# A minibinder interface on the P/Homo B domain of bli-4

An exposed valine, lying between a loop and a helix of the starting binder, marks this site on the P/Homo B domain of the Caenorhabditis elegans endoprotease bli-4. All structures and binding outcomes here are computed predictions, not measurements.

Target sequence: TVPEQHICTYEYRLANPNPRPIVGRFQLNFTLDVNGCESGTPVLYLEHVQVHATVRYLKRGDLKLTLFSPSGTRSVLLPPRPQDFNANGFHKWPFLSVQQWGEDPRGTWLLMVESVTTNPAATGTFHDWTLLLYGTADP

Starting 88-residue binder: NDAEMTVPPRSPERLAGVILNAQKVFGEEETRVLARLIWNLLKKDPKKLDEFVEHVEKKAKSGDPKKAEIARKALEIFREVVREERAR

Predicted complex (target, then binder):
């Protein structure tokens, strides 16, 4: 039989200032230490991950999101998109990656949030993100 | 763990653009957030602080009523933030 998929959720607690102001070209690096599920069955063998993020920014297409797993797997969750002129950003938007299939999720995760803007007056705020780990306790 | 912002603009004119964009595009809550950033960047440089205010005031006197209203509100919020920070 196939092991049942479980979900572990980690909400990142943003330090002050909250929300975080972002201006022009920037890079925010967030780390999250994963040790186990708060309750319930742990996820030890990943199937996929999601990052739900909320950010407002003058030009949404200038944003880039990159996730690094504890084993060092690099996943570009959101590449820059030069033709995306939206100014409303993302609201708890579910970014997904399967690149971590089979990995042990325990350890330090790094989310990198960047802008590649050429506009030094580009303005926004970063609000929150959540890491969702989908997988099994058994291989 | 915490994050770092690598390079905010340093010029008063560019910072005026920042607070005006915040008010124009996002609204009062975000404007207050950006106003606090700007205060922290300029509070030890009175000349640049005066220049920043002058740039925003110039926009508040614009012949375009929408641009003028945005600038007046942004300046009001900035002054509120300054008063709050000085009272601490």

Each step applies swaps to the baseline, the best design so far, and they are discarded unless stated otherwise. Target residues are labelled as such; all others belong to the binder.

## The first helix and N-terminus

Step 1 combines R14F, V18Q and A22Y in the first helix. R14 touches target P120, V18 meets target V23 and A121 and hydrogen-bonds to target T123, and A22 grazes that threonine. Predicted binding is reduced. No reliable placement emerges, perhaps because glutamine suits the nonpolar patch poorly.

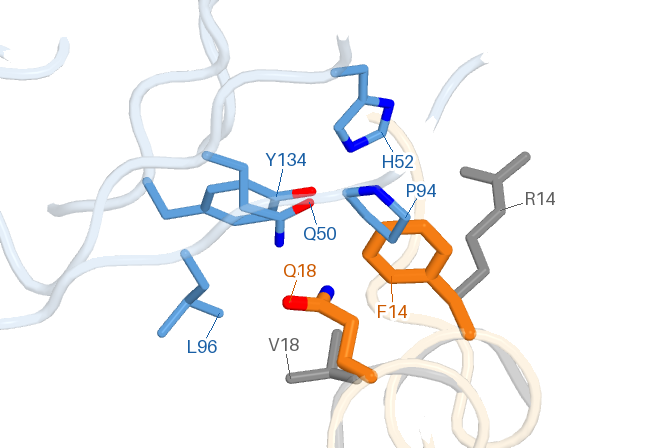
V18Q and R14F near target H52, P94 and Y134, with the old binder overlaid on the new pose (old side chains gray, new orange, target blue). Dashes in these pictures mark polar contacts in a single prediction; the description keeps to bonds found in a majority of the models.

Step 2 makes N1M, M5T and V18I. N1 hydrogen-bonds to target Y12 and T31, M5 brushes target Q27, and V18 covers target V23 and A121. The variant comes out behind in the prediction. Its docking is uncertain, leaving the cause open.

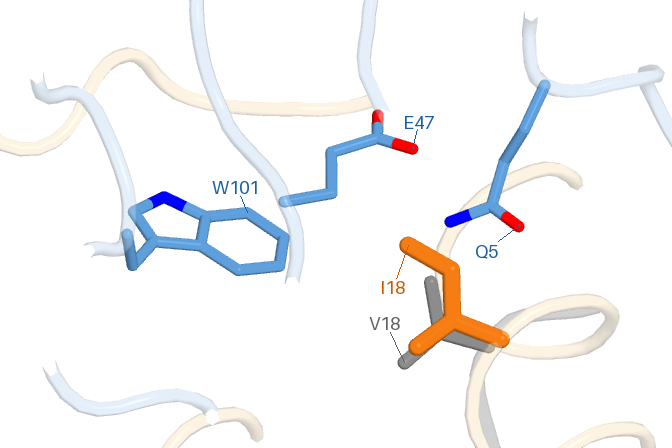
V18I near target Q5, E47 and W101, with the old binder overlaid.

Step 3 revisits two of those positions and their contacts with N1H and V18T. The modelled interface deteriorates. No dependable contacts emerge, though threonine's hydroxyl may be unwelcome on a nonpolar surface.

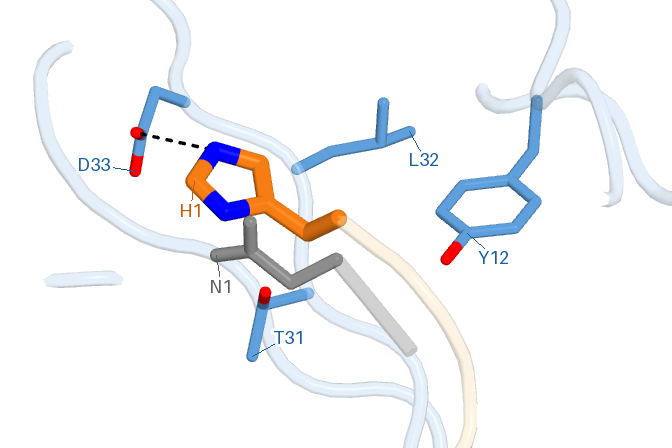
N1H beside target Y12, T31, L32 and D33.

## Around target R56

Step 4 tries E4M, P9I and F26A. E4 skims target Q27 and L28, P9 touches target V23, and F26 lies across target R56, Y57, T123 and G124. The set is predicted to be damaging. Placement becomes unreliable, plausibly through loss of the broad aromatic contact.

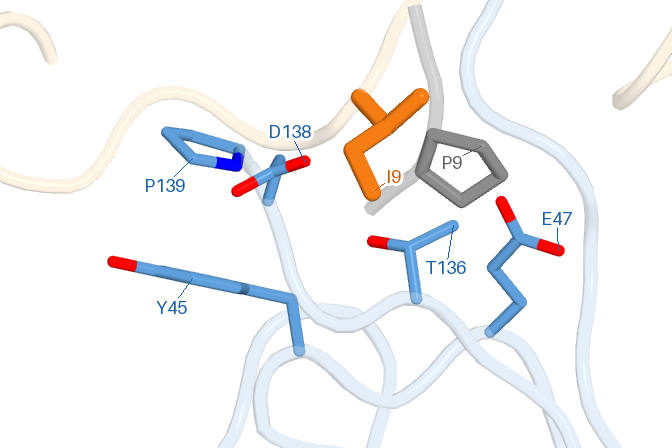
P9I near target Y45, E47 and T136, with the old binder overlaid.

Step 5 makes D2T, E30D and V33E. D2 and E30 form salt bridges with target R20 and R56 respectively, while V33 meets target P19, P21 and T125. Predicted binding is reduced. The pose is unresolved; a charge facing prolines or disrupted salt bridges could contribute.

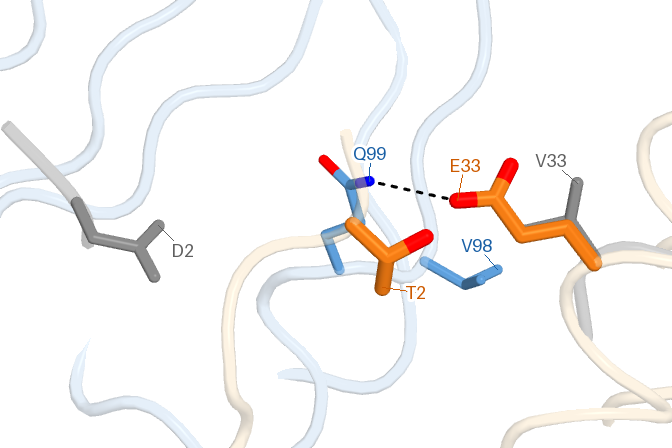
V33E and D2T with target V98 and Q99, with the old binder overlaid.

Step 6 pairs A3E, which alters a light contact with target L28 and N29, with F26W, which enlarges the ring against target R56 and Y57. The pair comes out behind in the prediction, with no trustworthy geometry to explain why.

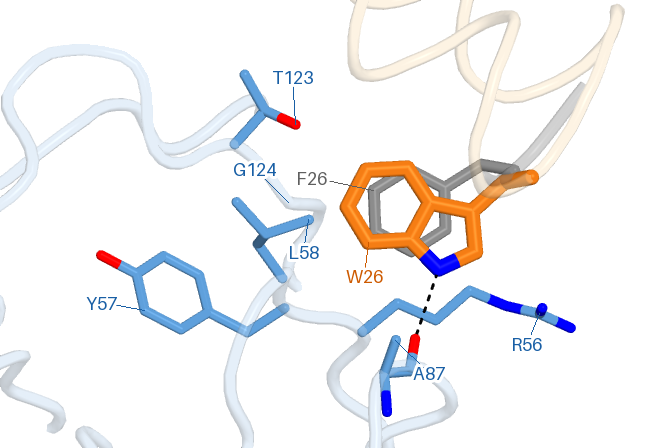
F26W among target R56, Y57, L58 and A87.

## The strand and helical face

Step 7 introduces E4T and T6R in the binder's strand, along with R14A. E4 and T6 only graze the target's R25 to L28 stretch, and R14 rests on target P120. Predicted binding is greatly improved, and this becomes the baseline.

T4 and R6 now form backbone hydrogen bonds with target N29 and Q27 respectively, as paired strands do. M5 gains target L28 and R10 gains target V23, although the D2 salt bridge is lost. Threonine's preference for strands may encourage the pairing, and the small A14 may let the helix settle, but no swap is isolated.

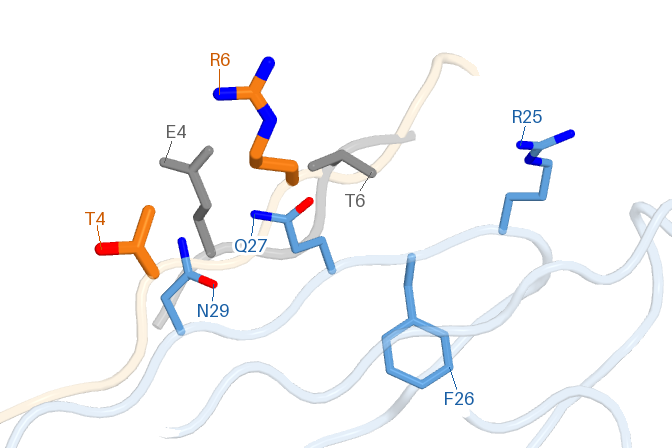
T6R and E4T alongside target R25, F26, Q27 and N29.

Step 8 applies N1V and F26W, where N1 hydrogen-bonds to target Y12 and F26 covers the patch around target Y57. The modelled interface deteriorates. V1 adds target T31 and W26 reaches target L58 and A87, but R10 loses target V23. The larger ring may shift the binder at a cost elsewhere.

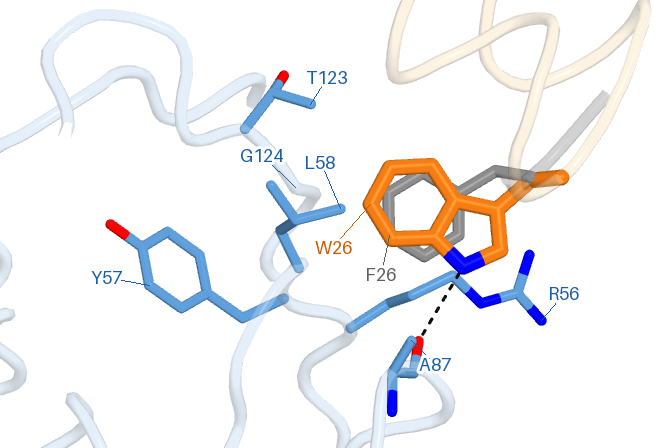
F26W with target R56, Y57, A87 and T123.

Step 9 combines N21Y and L37F. N21 hydrogen-bonds to the backbone of target A121, and L37 sits against target P21 and V23. Predicted binding is sharply reduced. The binder finds no clear position, suggesting insufficient room for one or both rings.

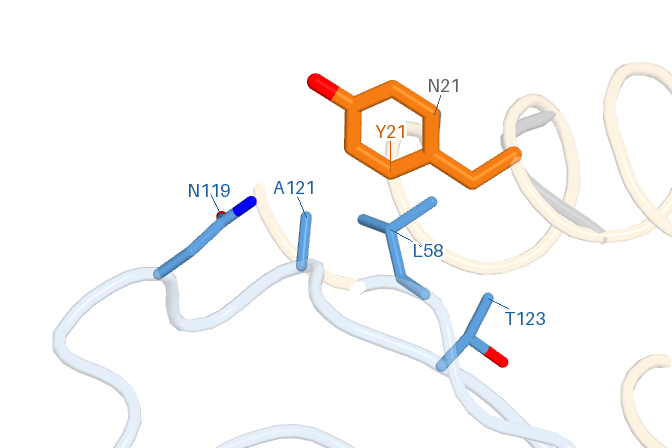
N21Y near target L58, N119, A121 and T123.

Step 10 makes V18F, facing target V23 and A121, and L34W, facing target P21. Together they are predicted to be severely damaging. Docking is indeterminate, possibly because the added bulk holds the helices off the target.

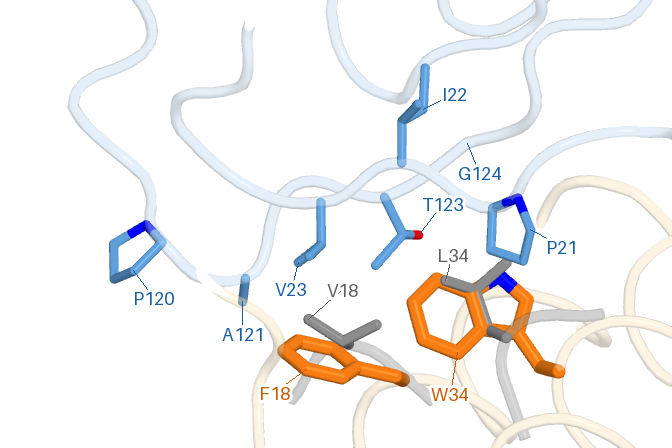
L34W and V18F around target P21, V23 and A121.

Step 11 tries R10F and V18L. Both original residues touch target V23, and R10 also hydrogen-bonds to the target backbone at V23 and R25. The variant comes out far behind in the prediction. F10 keeps only the packing, L18 retains valine's partners, and F26 loses target G124. Extra bulk may displace the helix.

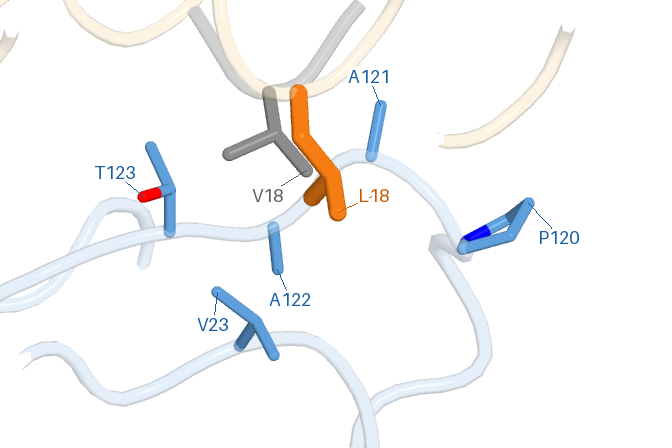
V18L against target V23, P120 and A121.

Step 12 introduces A14F and V25Y. A14 lightly brushes target P120 and A121, while V25 contacts target L58. The modelled interface deteriorates markedly. No credible arrangement results, again consistent with crowding.

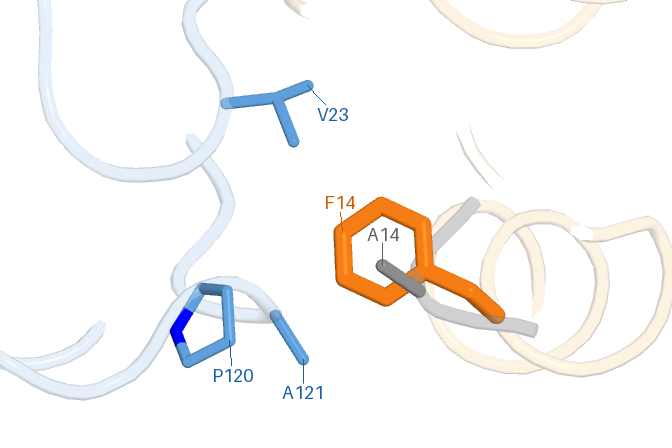
A14F near target V23, P120 and A121.

## The N-terminal loops and helix flanks

Step 13 makes R10L and E30L, replacing the arginine that bonds to the target backbone and the glutamate paired with target R56. Predicted binding is essentially unchanged, and the baseline stays. L10 contacts target V23 and P120, and L30 keeps target T125. Nonpolar packing may offset the lost polar interactions.

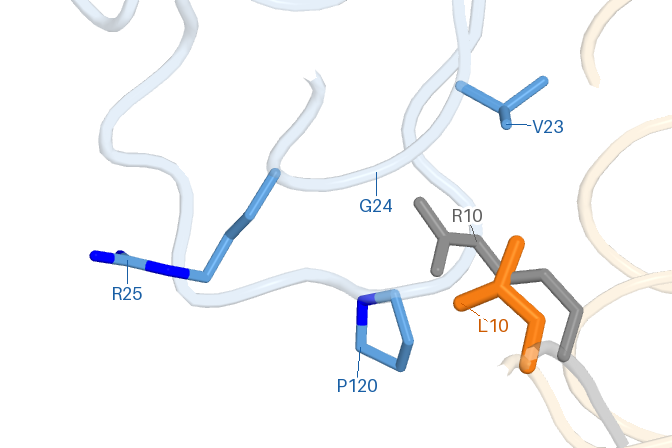
R10L beside target V23, G24, R25 and P120.

Step 14 pairs the same R10L with A3P, where A3 touches target F30 and makes a backbone hydrogen bond to target Y12. The design comes out far ahead in the prediction and becomes the baseline.

P3 nestles among target L14, R20, L28 and F30, L10 spans target V23 and P120, and P8 gains target R25. The benefit may come from broader nonpolar packing while E30 is retained, though the swaps' shares are unknown.

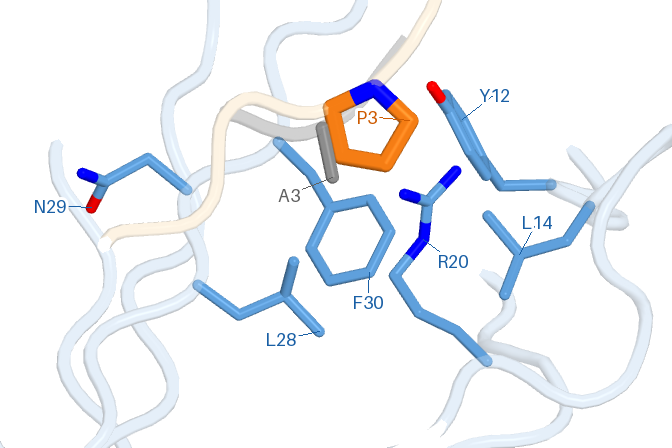
A3P among target L14, R20, L28 and F30.

Step 15 removes that proline with P3A and adds V33I over target P19 and P21. The pair is predicted to be tolerated, without displacing the baseline. A3 packs only against target F30, while I33 adds target T125. Either isoleucine compensates or proline matters less than its contacts suggest.

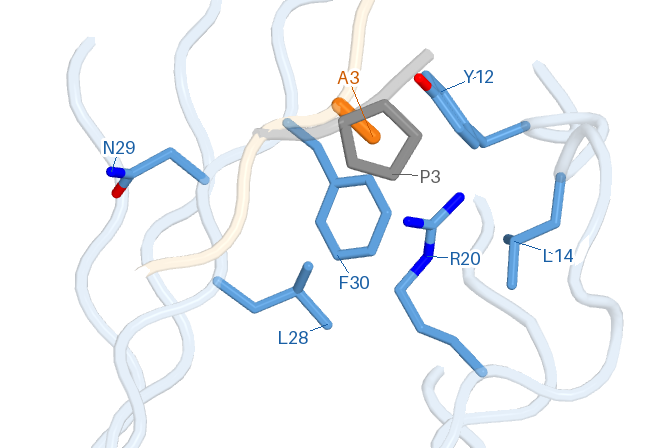
P3A with target Y12, L14, L28 and F30.

Step 16 makes E29D and E54K in the second and third helices, at positions without persistent target contact. Predicted binding is about unchanged, so the baseline stands. Neither replacement engages the target, which probably explains the indifference.

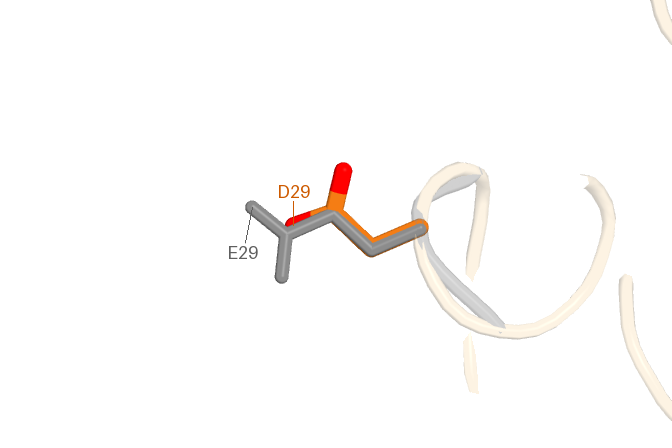
E29D, with no target residue near enough to draw.

Step 17 combines M5W, A22H and F26Q. M5 contacts target I22 and L28, A22 grazes target T123, and F26 lies against target R56 and Y57. Predicted binding is greatly reduced. The placement is doubtful; crowding and loss of the phenyl ring are both possible causes.

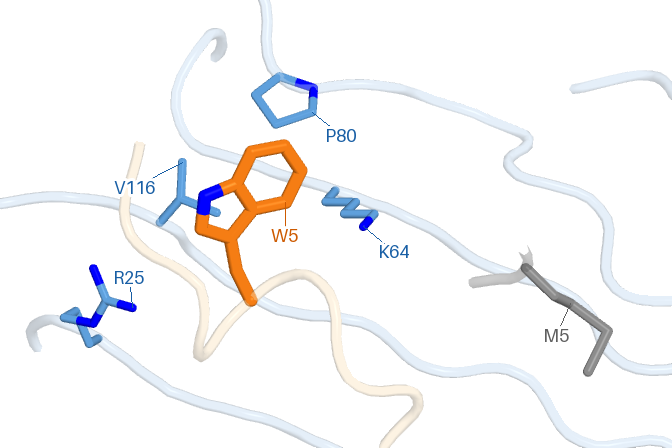
M5W near target R25, K64, P80 and V116, with the old binder overlaid.

Step 18 makes V7I, on the loop touching target V23, and N40Q, at a second-helix position with no lasting contact. The modelled interface improves slightly, and both swaps are kept. I7 still meets target V23 and Q40 remains unengaged, so the contacts do not explain this small gain.

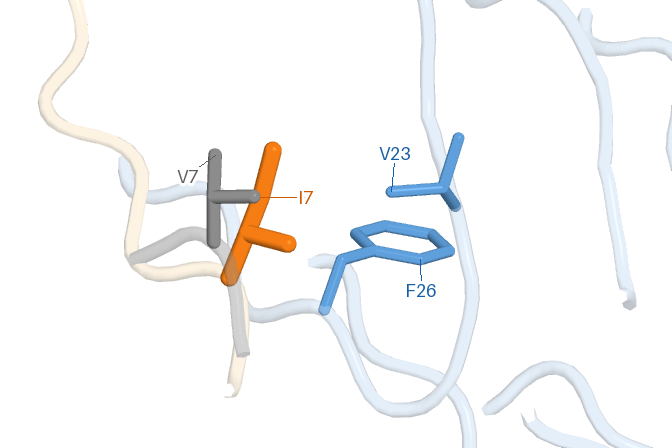
V7I beside target V23 and F26.

## The whole interface

The best design carries A3P, E4T, T6R, V7I, R10L, R14A and N40Q. It comes out far ahead of the start in the prediction, with a confidently modelled interface.

Final sequence: NDPTMRIPPLSPEALAGVILNAQKVFGEEETRVLARLIWQLLKKDPKKLDEFVEHVEKKAKSGDPKKAEIARKALEIFREVVREERAR

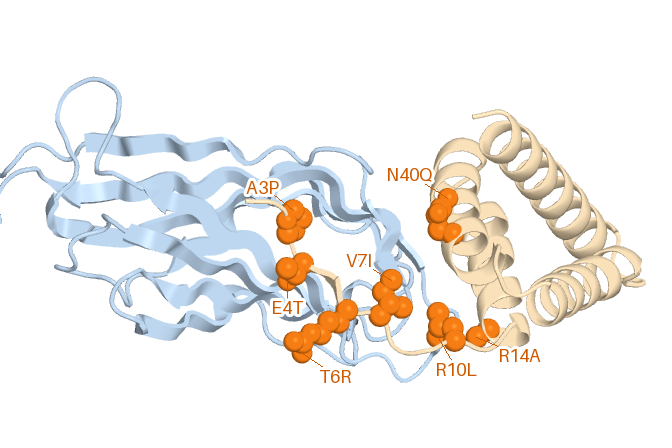
The final complex, with the target pale blue, the binder pale orange and changed side chains as orange spheres.

The predictions favor a short strand, here containing T4 and R6, that pairs with the target backbone at Q27 and N29. Beside it, P3 and M5 supply nonpolar contact with target L28. They also favor aliphatic side chains at positions 7, 10, 18 and 37 around target V23, and at 33 and 34 over target P21. The favored first helix has a small residue at 14, asparagine at 21 for the backbone of target A121, and phenylalanine at 26 against target R56 and Y57. The salt bridges appear more negotiable.

The predictions disfavor new aromatic bulk on the contacting helical faces, and every variant replacing V18 or F26 falls behind. Because swaps always come in groups, these preferences for individual positions remain inferences.